The target was a DUF222 domain-containing protein from Tsukamurella, possibly a single domain of it.

Target sequence: MEEDGGVGEDRPPDGGVVDLLCSMERQRCRTVFEQYRLAVELLRQRVCERVAAGLPQERWQQGVAAEVGLALRMSQHAAARLLARGVELEKNLPHTRTRLREGDLSPEAIPVIVGGLAHL

Starting nanobody, numbered sequentially rather than by an antibody scheme: EVQLVESGGGLVQTGGSLRLSCTASGSILLFFRIGWYRQVPGTQYELVAGINIFGGIDYEDSVKGRFTISRDNAKNTLYLQMNSLKPEDTGMYYCAGQEFSEDSLSWGQGTQVTVSS

Modelled complex:
Amino acid sequence: MEEDGGVGEDRPPDGGVVDLLCSMERQRCRTVFEQYRLAVELLRQRVCERVAAGLPQERWQQGVAAEVGLALRMSQHAAARLLARGVELEKNLPHTRTRLREGDLSPEAIPVIVGGLAHL
Amino acid sequence: EVQLVESGGGLVQTGGSLRLSCTASGSILLFFRIGWYRQVPGTQYELVAGINIFGGIDYEDSVKGRFTISRDNAKNTLYLQMNSLKPEDTGMYYCAGQEFSEDSLSWGQGTQVTVSS
Repeated sequence: MEEDGGVGEDRPPDGGVVDLLCSMERQRCRTVFEQYRLAVELLRQRVCERVAAGLPQERWQQGVAAEVGLALRMSQHAAARLLARGVELEKNLPHTRTRLREGDLSPEAIPVIVGGLAHL
Repeated sequence: EVQLVESGGGLVQTGGSLRLSCTASGSILLFFRIGWYRQVPGTQYELVAGINIFGGIDYEDSVKGRFTISRDNAKNTLYLQMNSLKPEDTGMYYCAGQEFSEDSLSWGQGTQVTVSS
């Protein structure tokens, strides 16, 4: 029984489980990006509706954190933080936002970057 | 609950400048809207300048062009740059903000601004 000794050189790239882990983490990053984007979109939609209805500014954001919290199964306070981060990413941190979307930045880094810039 | 602490008030001559600071005990990003209010002696609080999370800014008509509101997220600090100050700008200045989850304003303790002629 003879092995084929002619097979060379380059080991085929086969990350197998590691490649799947990377793929799953990249997908998680994109999902978190979409959660930020959609939460901010909901806030804009509700604010736009309330402005059009003539409501005072103090009422424009009412209930939005609760809606987001219910949708994402998190507390209202956690949802408020997510909303705030989403707006900051879109408005002031476009490169960070792009890195999250593309899976080049861990979602866990977002609270740190937005909340303190210099802290861990 | 987030606490707000003002500083930067003082005595200044007409035409002078001051910069007020408002530091939040937590993240200033938790406020849907935040601003500076002043109390005319014996009367209600008036909005001087406000900023909401989308960057919408309101100024009282009498301060437009002279005052500038800004926010430093890294320092959790709101600023009011007050230029070309007039005696009628004299008053107690308060930082106040509405958190996303709240229906009312959270108020600081205030800082006195006195503009002498």

All structures and effects described here are model predictions, untested by experiment.

## Ile53Val and Ser101Ala

The binder's Ile53, in CDR2, lay against target Ala84 and Val87, and Ser101, in CDR3, against target Gln76. The predicted effect of these substitutions was much stronger binding, and the variant became the incumbent. Val53 kept Val87, while Ala101 only grazed target Ala65, Gln76, His77 and Ala80. A smaller side chain may have let CDR3 settle better, though this variant could not separate the substitutions.

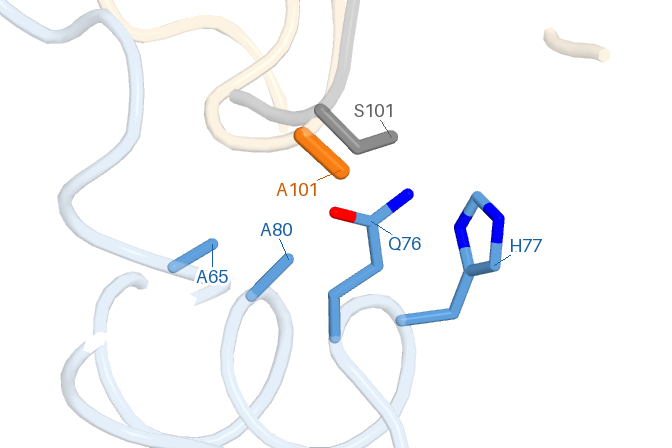
Ser101Ala, with the old side chain in gray, the new in orange, and target Ala65, Gln76, His77 and Ala80 in blue. These views use one predicted model apiece and draw its polar contacts as dashes; the text follows the consensus of the predictions, so the two can differ.

## Ala101Thr and Glu102Asp

Ala101 lightly touched the target around His77, and Glu102 hydrogen-bonded through its backbone to target Gln61. This pair was notable for greatly impairing predicted binding. Thr101 took over the Gln61 bond and Asp102 reached target Gln62 and Gly63, but the binder shifted, and its Leu30 lost target Arg81. Threonine's branching may have crowded the loop.

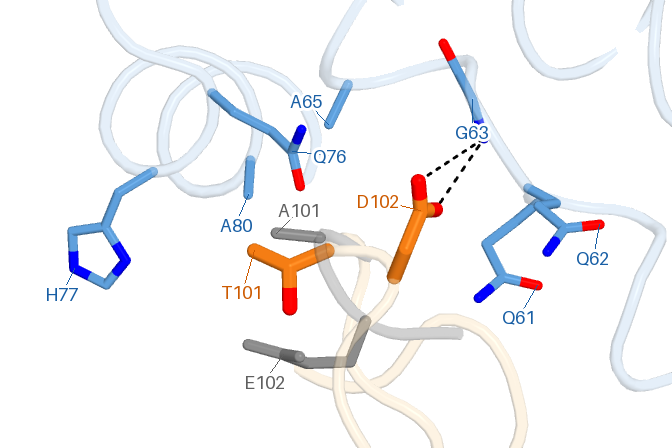
Ala101Thr and Glu102Asp near target Gln61, Gln62, Gly63 and His77.

## Leu29Val and Phe100Ile

Leu29, in CDR1, touched target Glu88 and Ala118, while Phe100, in CDR3, rested on target Leu43, Ala80, Leu83 and Ala84. The variant was expected to bind far less tightly than the incumbent. It could not be placed reliably on the target, perhaps because isoleucine covered that hydrophobic patch poorly, although Val29 may have contributed.

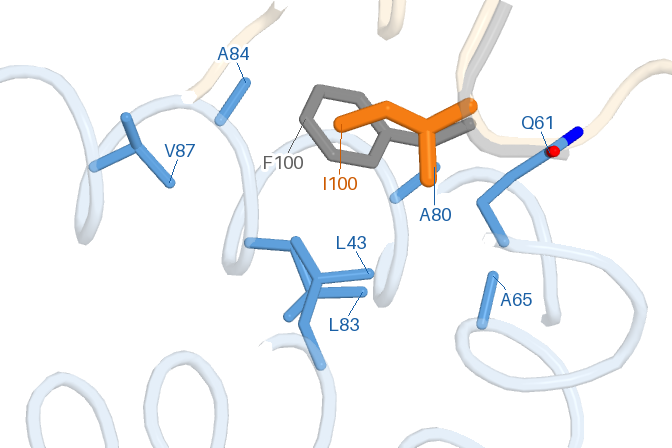
Phe100Ile with target Leu43, Ala80, Leu83 and Ala84.

## Arg33Trp

Arg33, in CDR1, lay along target Gln57 and Glu58. By the model's reckoning, Arg33Trp was a stronger binder, and it became the incumbent. Trp33 kept both neighbors, and the binder's Leu105 now also reached Glu58. Despite the nearby acid, a broad, rigid ring apparently suited this surface better than a flexible positive side chain.

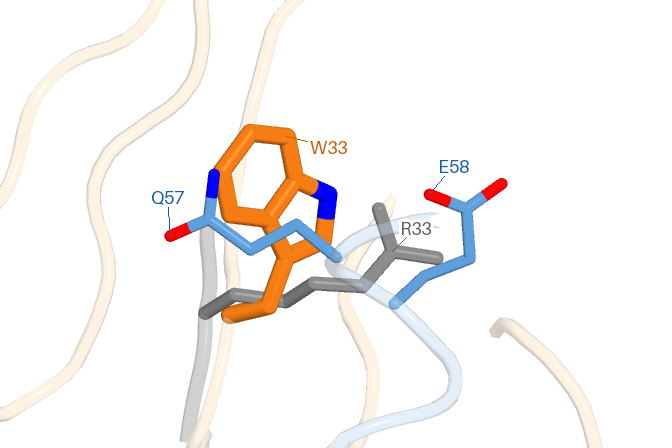
Arg33Trp beside target Gln57 and Glu58.

## Phe32Leu

Phe32, in CDR1, nestled among target Leu43, Val47, Trp60 and Gln61. The Phe32Leu variant was a far weaker predicted binder than the incumbent. No dependable binding arrangement emerged. Leucine is hydrophobic too, so the missing feature was probably the ring's size and flat shape.

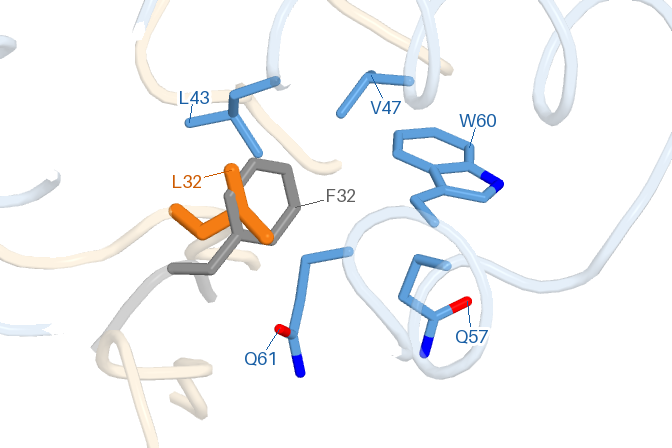
Phe32Leu among target Leu43, Val47, Trp60 and Gln61.

## Ser27Thr

Ser27, in CDR1, only brushed target Ala118. Ser27Thr was predicted to make binding neither stronger nor weaker, so the incumbent stayed. Thr27 made no lasting contact, suggesting that an added methyl group mattered little at this edge.

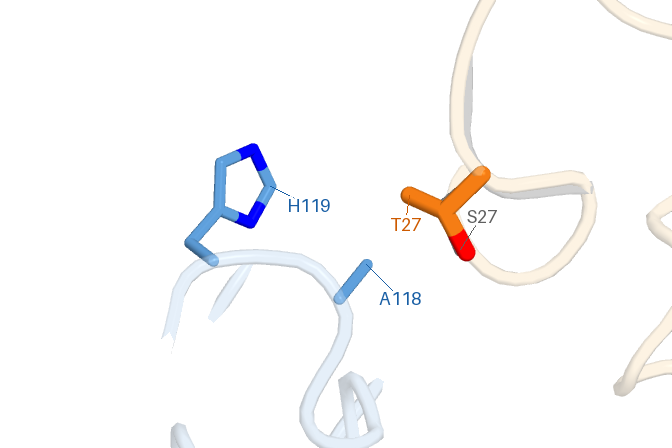
Ser27Thr near target Ala118 and His119.

## Leu30Ile and Glu102Leu

Leu30, in CDR1, leaned on target Arg81, and the backbone of Glu102 bonded to target Gln61. Together the substitutions sharply reduced predicted binding. Leu102 kept the backbone bond, but Ile30 lost its hold on the target. Leucine's shape may have mattered at position 30, though removing the charge at 102 could also have hurt.

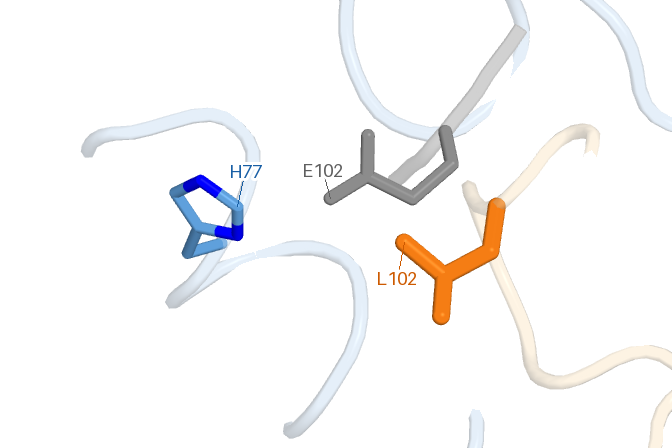
Glu102Leu near target His77.

## Phe32Ile

Phe32 still filled the space between target Leu43, Val47, Trp60 and Gln61. Taken alone, Phe32Ile was expected to bind far less tightly than the incumbent. As with leucine, the model found no convincing complex, strengthening the inference that this site wanted an aromatic ring.

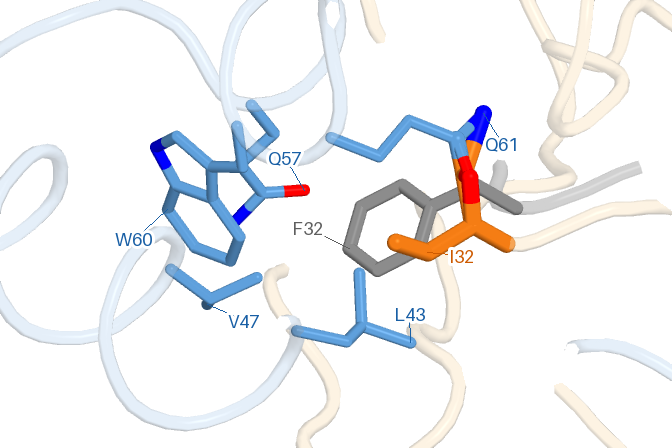
Phe32Ile among target Leu43, Val47, Trp60 and Gln61.

## Leu30Val and Phe54Tyr

Leu30 touched target Arg81, and Phe54, in CDR2, sat against target Leu43, Arg44 and Val87. By the model's reckoning, the variant was a much weaker binder. Its position on the target was uncertain. Valine may have been too short to reach Arg81, or tyrosine's hydroxyl may have fitted badly in largely hydrophobic surroundings.

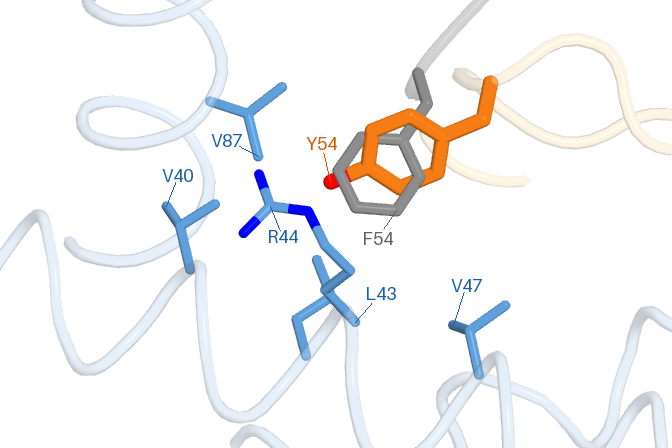
Phe54Tyr with target Val40, Leu43, Arg44, Val47 and Val87.

## Glu102Gln and Asp103Glu

These CDR3 residues made backbone hydrogen bonds, Glu102 to target Gln61 and Asp103 to target Arg59. The variant was a weaker predicted binder than the incumbent. Gln102 kept its bond, Glu103 bonded to target Gln62 instead, and the binder's Phe54 lost target Val87. These small rearrangements did not clearly explain the decline.

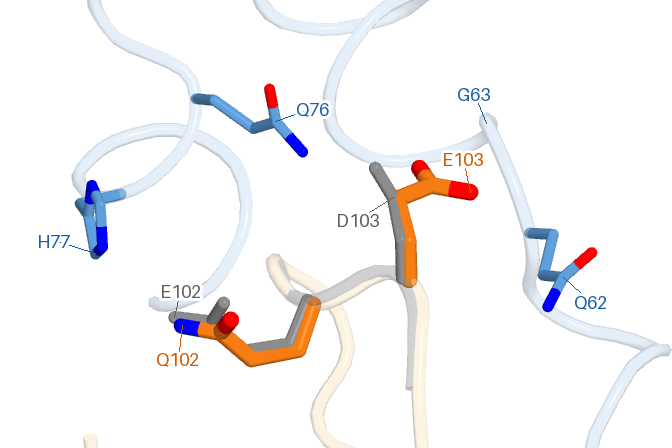
Glu102Gln and Asp103Glu near target Gln62, Gly63, Gln76 and His77.

## Val53Ile

Val53 rested against target Val87. The computed effect of restoring isoleucine was essentially unchanged binding, and valine was retained. Ile53 touched Val87 too, so either side chain seemed adequate. This suggested that Ser101Ala had supplied the first variant's gain, although Trp33 had since been added.

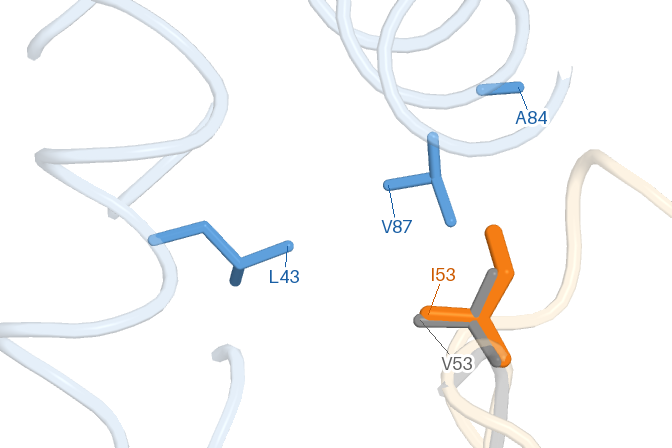
Val53Ile near target Leu43, Ala84 and Val87.

## Gly55Pro

Gly55, in CDR2, made only glancing contact with target Lys91. Gly55Pro stood out for severely impairing predicted binding. Pro55 had no persistent partner, and neighboring Phe54 moved from target Val87 to Val47. Proline's restricted backbone probably distorted a turn that relied on glycine's flexibility.

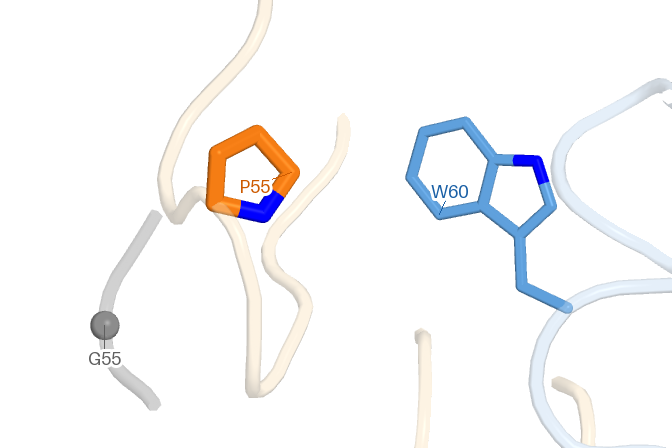
Gly55Pro near target Trp60, with the old binder laid onto the new pose.

## Phe100Ile and Leu105Phe

In CDR3, Phe100 covered target Leu43, Ala80, Leu83 and Ala84, and Leu105 touched target Glu58. The variant was expected to bind much less tightly than the incumbent. Once more, a design carrying Ile100 could not be placed reliably. That pointed to the lost ring, though neither variant isolated it.

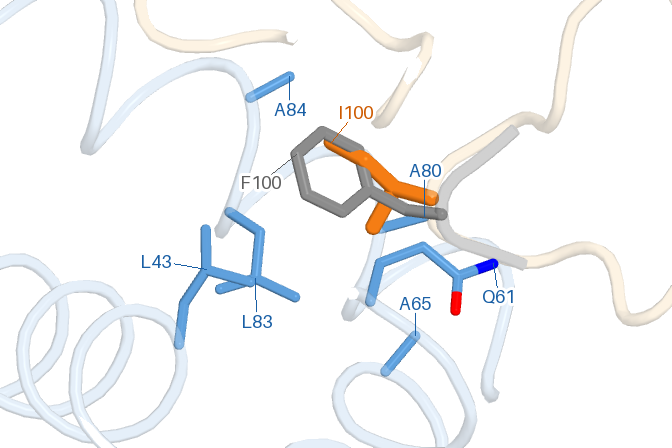
Phe100Ile with target Leu43, Ala80, Leu83 and Ala84, the variant laid onto the earlier design's pose.

## Ile57Thr and Gln98Ala

The binder's Ile57, in CDR2, had no consistent target contact, while Gln98, in CDR3, lay against target Glu58 and Gln61. By the model's reckoning, this variant was a stronger binder, and it became the incumbent. Thr57 grazed target Gln57, Ala98 kept Glu58, and the binder's framework Tyr37 now pressed against Glu58 and hydrogen-bonded to it. Shortening residue 98 plausibly made room for this, but Thr57 may have shared the credit.

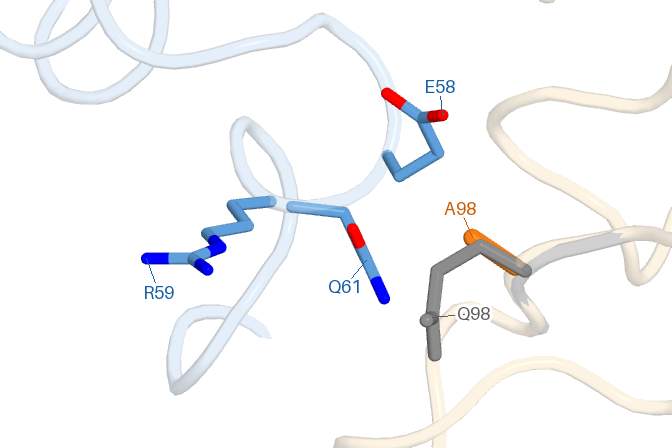
Gln98Ala near target Glu58, Arg59 and Gln61.

## Phe100Leu

Phe100 still spanned target Leu43, Ala80, Leu83 and Ala84. The Phe100Leu variant was a weaker predicted binder than the incumbent. Leu100 kept the alanines but lost Leu43 and Leu83. With this position changed alone, the simplest inference was that the ring's reach was needed to cover the whole patch.

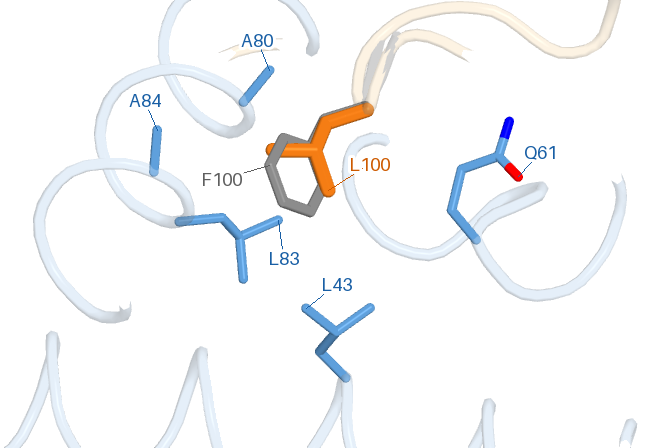
Phe100Leu with target Leu43, Ala80, Leu83 and Ala84.

## Leu30Glu and Ala101Tyr

Leu30 lay against target Arg81, while Ala101 touched target His77 and bonded through its backbone to target Gln76. The expected effect of the pair was far weaker binding. Glu30 scarcely reached Arg81 despite their opposite charges. Tyr101 contacted Gln76, His77 and Ala80 but lost the backbone bond, and the binder's Tyr37 let go of target Glu58. Either lost hydrophobic contact at 30 or excess bulk at 101 could have been responsible.

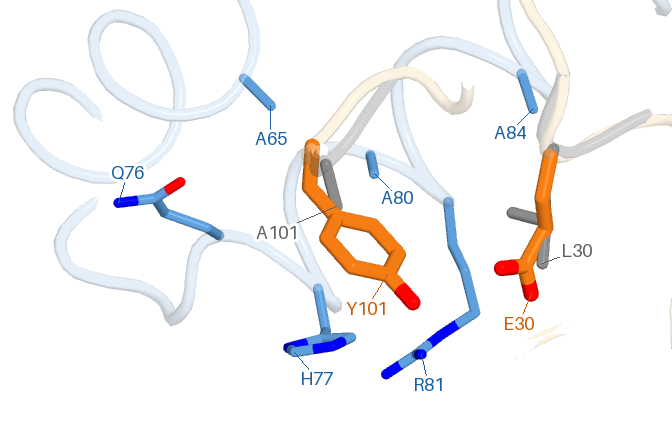
Ala101Tyr and Leu30Glu near target Gln76, His77, Ala80 and Arg81.

## Ala98Gln and Ala101Ser

Ala98 touched target Glu58, and Ala101 met target Gln76 and His77. Restoring the starting residues greatly impaired predicted binding. Ser101 kept alanine's contacts and Gln98 regained target Gln61, but the binder's Tyr37 no longer pressed against Glu58, and its Asp103 lost a backbone bond to target Gln62. The larger polar side chains may have kept CDR3 from seating closely, though their separate costs were unresolved.

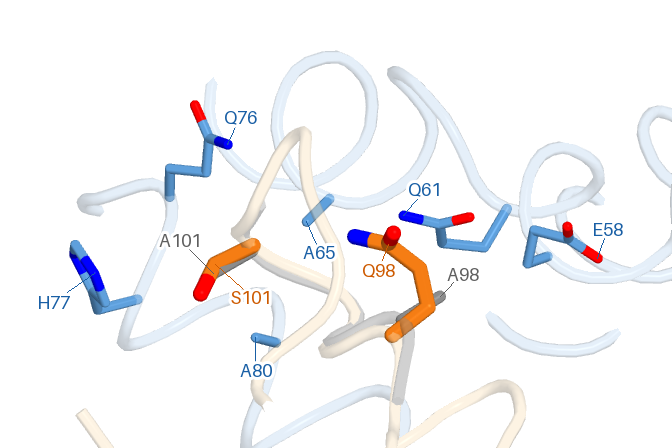
Ala101Ser and Ala98Gln near target Glu58, Gln61, Gln76 and His77.

## The resulting design

The best design overall carried Arg33Trp, Ile53Val, Ile57Thr, Gln98Ala and Ser101Ala. It was predicted to bind far better than the starting nanobody, with a confidently modelled interface.

Final sequence: EVQLVESGGGLVQTGGSLRLSCTASGSILLFFWIGWYRQVPGTQYELVAGINVFGGTDYEDSVKGRFTISRDNAKNTLYLQMNSLKPEDTGMYYCAGAEFAEDSLSWGQGTQVTVSS

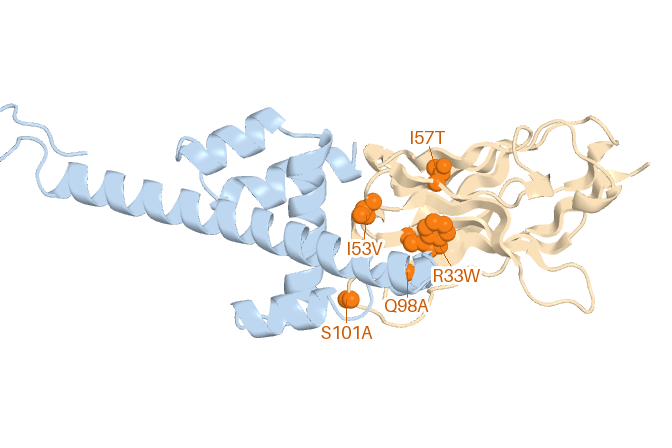
The final complex, with the target in pale blue, the binder in pale orange, and side chains that differ from the start as orange spheres.

## What the target wanted

The predictions favored aromatic rings on the target's hydrophobic helical surface: binder Phe32 against Leu43, Val47 and Trp60, and Phe100 across Leu43, Ala80, Leu83 and Ala84. Phe54 completed this cluster at Leu43, Arg44 and Val87, with valine or isoleucine serving equally at position 53. Around target Gln57 and Glu58, the model preferred binder Trp33 to arginine, supported by a hydrogen bond from Tyr37 to Glu58.

In CDR3, the favored designs had alanine at 98 and 101, with the backbone of residues 99 and 101 to 103 bonding to target Gln61, Gln62 and Gln76. Binder Leu30 against target Arg81 also seemed worth keeping, although it was only ever replaced alongside another residue.

The clearest things to avoid, by these predictions, were aliphatic replacements for Phe32 or Phe100 and proline at 55. Larger side chains at 98 or 101, tyrosine at 54 and changes to the acidic residues at 102 and 103 also accompanied losses, but only in paired substitutions.